Substitutions in a minibinder against an Actinoallomurus bryophytorum HEAT repeat protein

The target is a HEAT repeat protein from Actinoallomurus bryophytorum.

Target sequence: MRAEAVRAVRRLGGSLTQIVGMLADPAPVVVRAVNAALRTEPSAVPVAQLWELLAADSPAHVRLGAYERLRTSDTWTRVHVDLHLLAAHDVELGHRAHADLTAWLQGGAATTYRKPSPEAL

Starting binder sequence: MSERDRERVERSKRRFEELKKEYEEAAGRLPDEYKPLARMILRQFEADFNALLEEHVRSGGTPRSQRDVQRALELLQRIVESLRAR

Modelled complex:
Amino acid sequence: MRAEAVRAVRRLGGSLTQIVGMLADPAPVVVRAVNAALRTEPSAVPVAQLWELLAADSPAHVRLGAYERLRTSDTWTRVHVDLHLLAAHDVELGHRAHADLTAWLQGGAATTYRKPSPEAL
Amino acid sequence: MSERDRERVERSKRRFEELKKEYEEAAGRLPDEYKPLARMILRQFEADFNALLEEHVRSGGTPRSQRDVQRALELLQRIVESLRAR
């Protein structure tokens, strides 16, 4: 039901800010639907809010969604969140962080000049 | 470029070297398997920082290029703080 509401807002062209609070929804299907809707609107959620959702006491599916938003924000934020999770020995996301940094360094993005985004601060 | 702008560039370089040392110390606490990765990441940050600094100098010290240099320093500071929280 709530996942259908997210898809309906997206289908009708409604403001994605109305569904940002659902990034913390207890149902994984809802959080996945919000994440999909937000893929085209990277600035819809402030980076600081995503960091709050990443907190260790958040549900694993919420943390995964927040991590995906942070990782796809900009290069500096991506590297920051990945290093944070590695330093924390994060049991849920540490392996993803390691794989992501490895992929970043092996890909052309590691050699490409990048500017920090305003939201990373 | 003015004397004041040149001094800002030198201060930014010194600040980056300070943060680089702090990063290296904090990364030394990571599991050994991650240390080469942490070093490669720092090399990329340094390359990106130097590119931002060169653009700032090339542009004659625009407000935008100055903000970009400061944001890079601030982000590296936050990364060091995250690593130290371990």

Every structure and binding outcome here comes from computation rather than experiment.

If I41R and R86M go into the binder, is the complex more or less stable? Far less stable, by prediction. Binder I41, on helix 2, lies against target L83, L101 and L105, while the binder's terminal R86 rests on target A87 and A88. The variant has no reliable pose, but a charge among those leucines is a plausible cost. The starting binder remains the template, the best design so far.

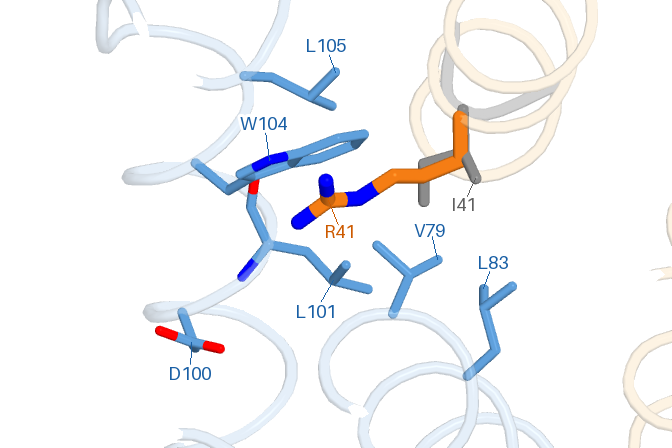
I41R laid onto the starting pose near target L83, L101 and L105, with the old side chain gray, the new one orange and target residues blue. These views use one predicted model apiece and draw its polar contacts as dashes; the description keeps to bonds found in a majority of the models.

With L30M, L37F, D68E and R78V, would the binder hold on more firmly? No, the prediction is less firmly, and the template stays. Binder L30 meets target A87, and binder L37 meets target L101 and L105. On helix 3, D68 pairs with target K115, and R78 hydrogen-bonds to the backbone of target A120. The new arrangement is uncertain, so no one substitution can be blamed.

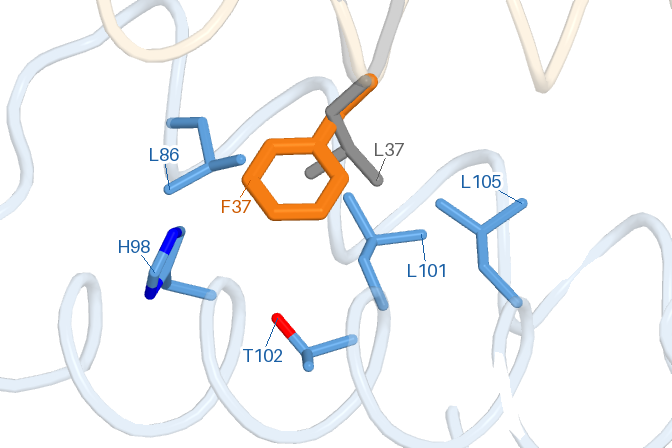
L37F beside target L86, H98, L101 and L105.

Suppose I41Y, L52M, A72G and S82N are introduced. What happens to binding? It probably weakens greatly, so none is kept. In the template, binder L52, A72 and S82 touch target Y113, W76 and H80, respectively. Tyrosine may crowd position 41 and glycine may loosen helix 3, though there is no dependable structure to check.

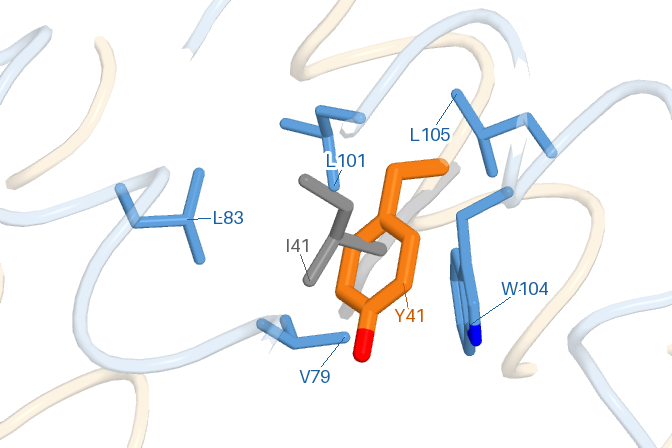
I41Y among target V79, L83, L101 and W104.

Is it true that Q44E and L52M leave binding unaffected? No, predicted binding rises sharply, and this variant becomes the template. On helix 2, E44 still lies against target W104 and A110, but trades glutamine's hydrogen bond to the A110 backbone for a salt bridge with target R114. Binder M52 keeps target Y113 and adds K115, while binder E55 gains a hydrogen bond to that tyrosine. The new charge pair is an attractive explanation, although neither substitution is tested alone.

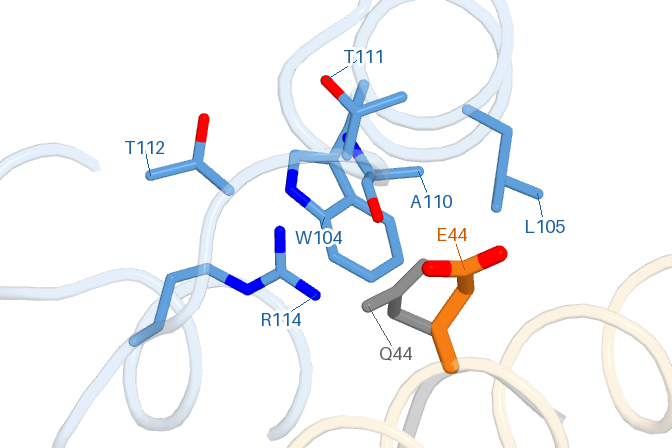
Q44E near target W104, A110 and R114.

Do Y34T, F45W, I79Q and R86Y improve, impair or maintain binding? They likely impair it severely, and the template stands. Binder T34 and Y86 gain hydrogen bonds to target H98 and H84, respectively, while W45 and Q79 keep the old partners. Elsewhere, binder L37, M52 and A72 lose target L101, K115 and P116, in that order. New polar bonds apparently need not make up for disturbed packing.

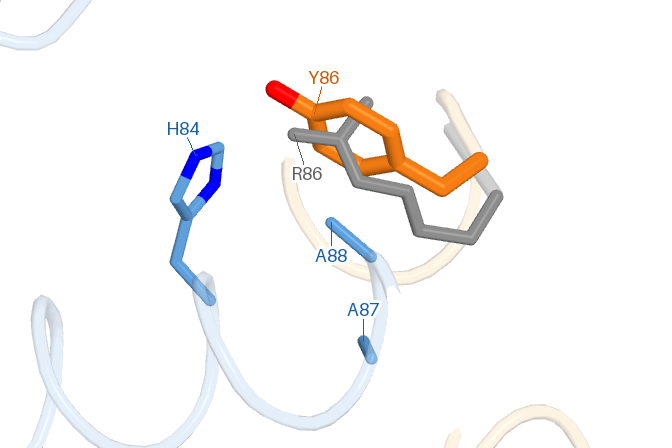
R86Y beside target H84, A87 and A88.

If E44D and E74F go in, is the complex more or less stable? Much less stable in the model, so both are dropped. Binder D44 only grazes target W104 and L105, without the bridge to R114, and F74 on helix 3 loses target L121. Aspartate has glutamate's charge but is one carbon shorter, which suggests that reach matters, though F74 may share the blame.

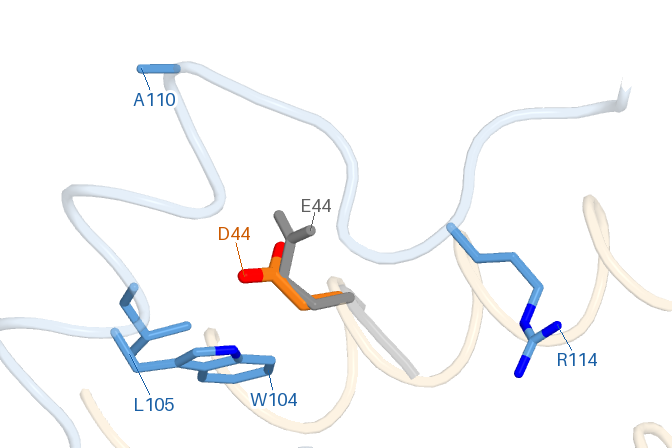
E44D near target W104, L105 and R114.

Would L37N, F45Y, D48H and I79Y give a firmer hold? No, the expected hold is far weaker, and the template is unchanged. Its D48, on helix 2, hydrogen-bonds to target W76 and pairs with R114, while its F45 sits against target W76 and V79. The variant cannot be placed with confidence, but removing that acid and putting polar N37 beside the target's leucines could both hurt.

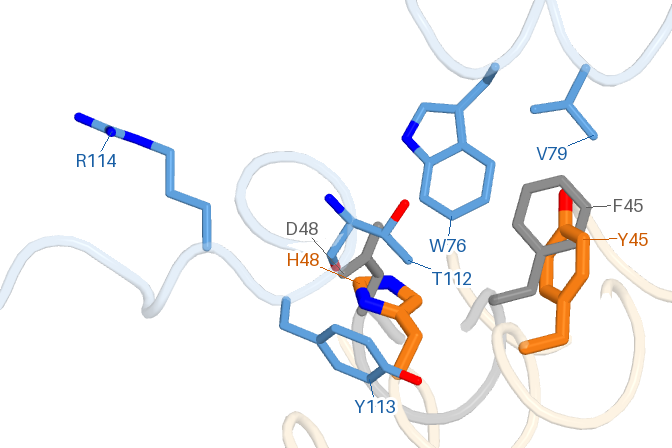
D48H and F45Y near target W76, V79 and R114.

Suppose the binder takes D48L, D68N, R71Q and L83A. How does binding respond? It probably falls steeply, and these are discarded. Binder D48 and D68 supply salt bridges to target R114 and K115, which neutral replacements cannot make. Binder R71 lies on target P118 and L121, and the binder's own L83 has only faint contacts. Lost charge pairing is a reasonable guess, with no trustworthy pose to confirm it.

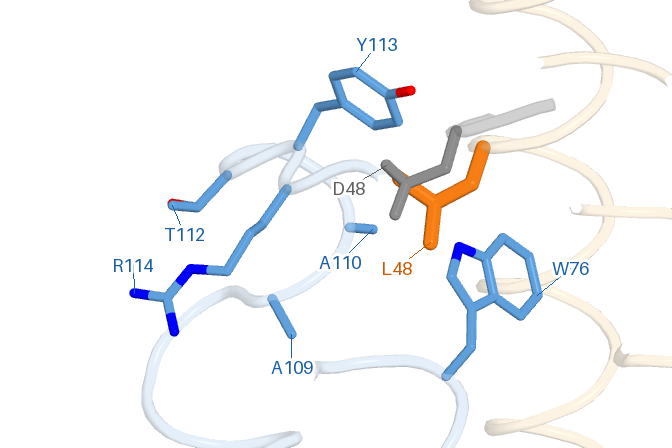
D48L beside target W76, Y113 and R114.

Is it true that A51I, A72S, E74K and I79V make no difference? No, computed binding drops sharply, so the template remains. Binder I51 adds target R114, and V79 still meets target H80. But S72 gives up target W76 and P116, K74 leaves target L121, and binder M52 and E55 lose interactions with target Y113. These scattered losses seem to outweigh the gains.

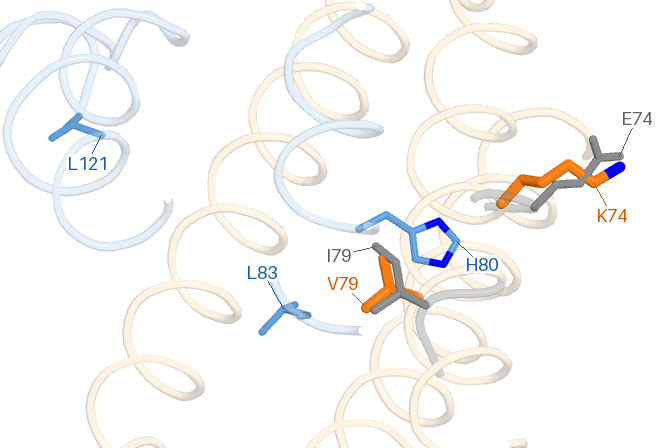
I79V and E74K with target H80, L83 and L121.

Are L37V, I41M, R78Y and R86Q likely to improve, impair or maintain binding? They are predicted to impair it badly, and none carries forward. Binder L37 and I41 together cover target V79, L83, L101 and L105. Both replacements are hydrophobic, so shape may matter here, but the pose is unresolved and the other two substitutions could be responsible.

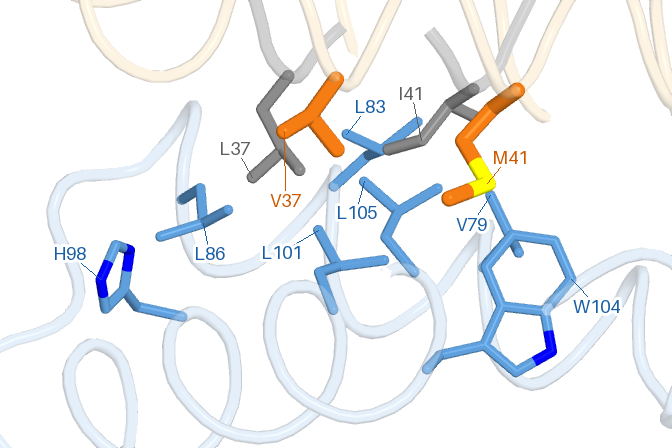
I41M and L37V among target V79, L83, L101 and L105.

If F45H, E74D, S82N and R86M enter the binder, does the complex gain or lose stability? It is expected to lose a great deal, leaving the template in place. Histidine brings polarity where binder F45 meets target W76 and V79, and asparagine could upset the hydrogen bond from binder S82 to target H80. Without a reliable structure, both ideas remain inferences.

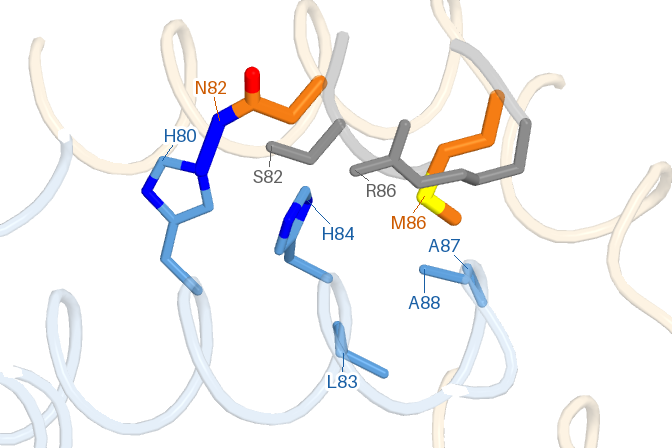
S82N and R86M near target H80, H84, A87 and A88.

Would a binder carrying F45A and R86S grip more firmly? No, far less firmly by prediction, so neither is retained. Binder A45 reaches target W76 but no longer V79, and S86 keeps target A87 but not A88. Binder M52 also loses target Y113 and K115. The smaller side chains plausibly leave the interface underfilled.

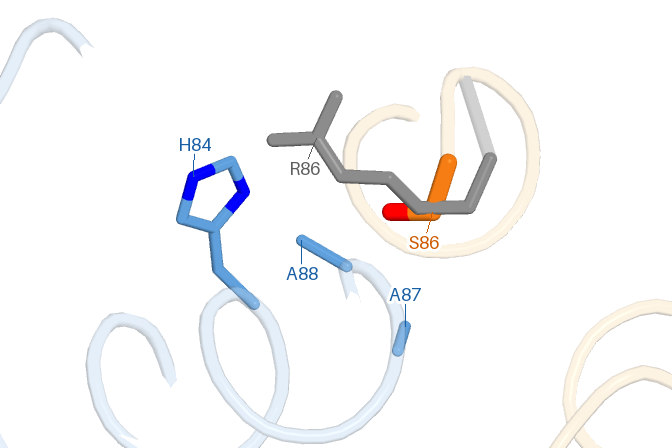
R86S beside target H84, A87 and A88.

Suppose E33R, K35Q, I41T and L75I are introduced. What becomes of binding? It likely improves, and all four enter the template. Binder positions 33 and 35 make no lasting target contact before or after. T41 touches target W104 in place of V79, L83 and L101, and I75 keeps only target W76. Meanwhile, binder D48 gains hydrogen bonds to target T111 and the Y113 backbone, though binder E55 loses its bond to Y113. Compact threonine may let helix 2 settle differently, where the larger arginine, tyrosine and methionine might not, but its effect is not isolated.

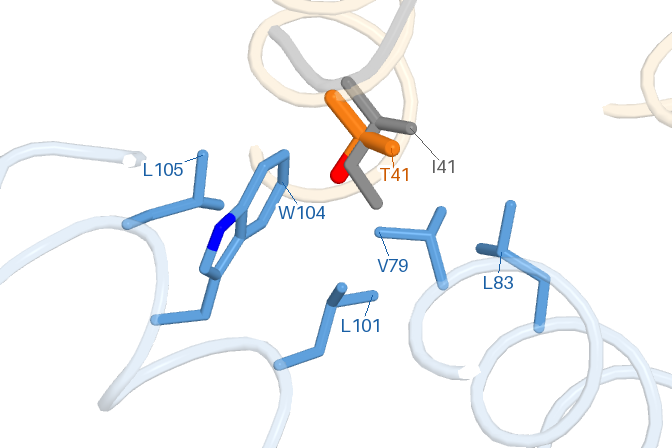
I41T among target V79, L83, L101 and W104.

Is it true that P31S, F45M, R78G and L83F leave binding where it is? No, modelled binding rises, giving a new template. Binder M45 reaches both target W76 and V79, whereas F45 in the preceding template touches only W76. Binder F83 turns a glancing contact into packing against target L83 and A87. Binder S31 and G78 merely brush target H89 and H80, respectively, and binder S82 loses its hydrogen bond to H80. Better hydrophobic fit may more than cover those losses.

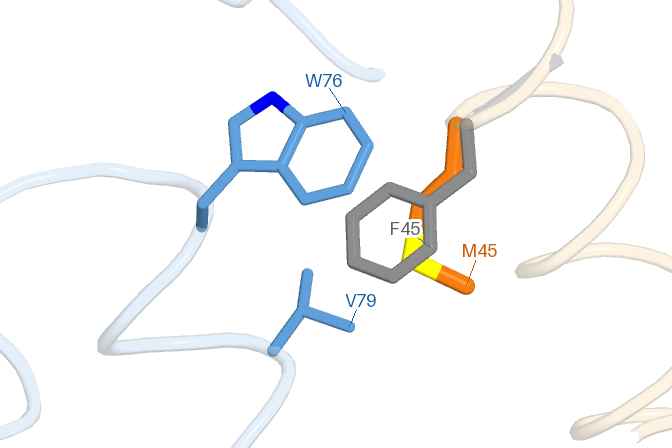
F45M against target W76 and V79.

Do S65L and G78R improve, impair or maintain binding? They likely maintain it, and the template is kept. On helix 3, L65 now rests on target Y113 and R78 on target H80, where serine and glycine hardly reach. Added contact evidently need not bring a predicted gain.

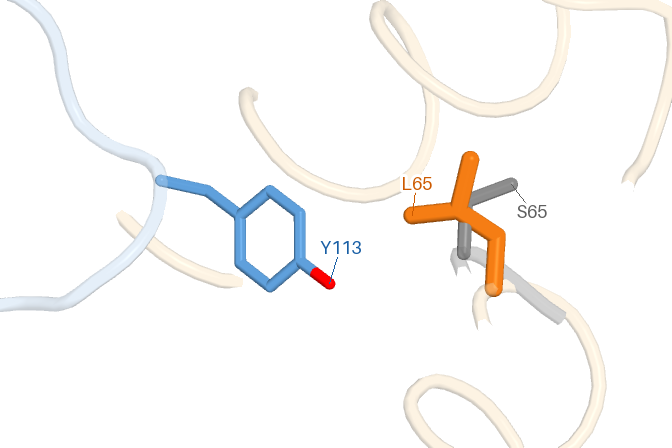
S65L beside target Y113.

If Y34V and A51F go in, is the complex more or less stable? About equally stable, by prediction, so neither is adopted. Binder V34 keeps target L86 but loses H98, which binder R33 and L37 now touch. Binder F51 extends from target Y113 to R114. Gains and losses may cancel, or both positions may be tolerant.

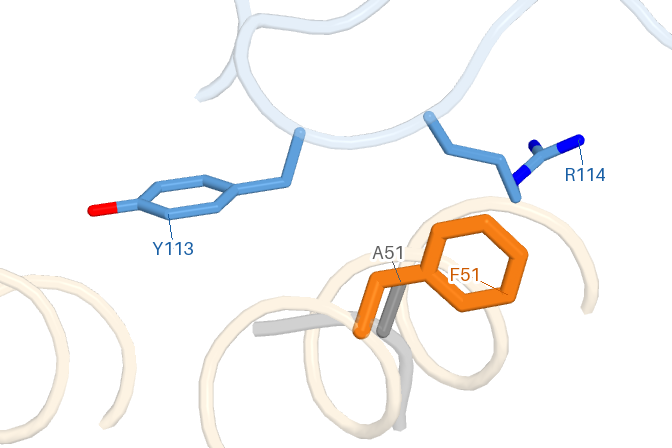
A51F beside target Y113 and R114.

The best design is the template reached with P31S, F45M, R78G and L83F, which also carries Q44E, L52M, E33R, K35Q, I41T and L75I. It is predicted to bind far better than the starting binder, with a confidently modelled interface.

Final binder sequence: MSERDRERVERSKRRFEELKKEYEEAAGRLSDRYQPLARMTLREMEADFNAMLEEHVRSGGTPRSQRDVQRALEILQGIVESFRAR

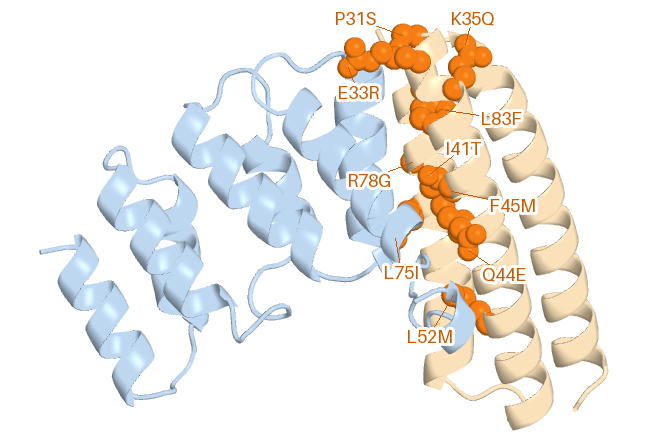
The final complex, with the target pale blue, the binder pale orange and side chains that differ from the start as orange spheres.

What, then, does this target want from a binder? The predictions favor two acids on helix 2: a glutamate at 44, long enough to reach target R114, and an aspartate at 48, hydrogen-bonding to target W76, T111 and the backbone of Y113 and R114. They also favor well-fitted packing along helices 2 and 3: leucine at 37 against target L101 and L105, a compact residue at 41, methionine at 45 against target W76 and V79, alanine at 72 against target W76, isoleucines at 75 and 79 beside target H80, and phenylalanine at 83 against target L83 and A87. Binder A51, M52, E55 and D68 surround target Y113.

The predictions disfavor variants that shorten the acid at 44, remove the one at 48, replace the leucine at 37, enlarge position 41, or put a tiny residue or a bulkier or more polar ring at 45. Since every variant combines substitutions, these preferences are better supported as combinations than as rules for single positions.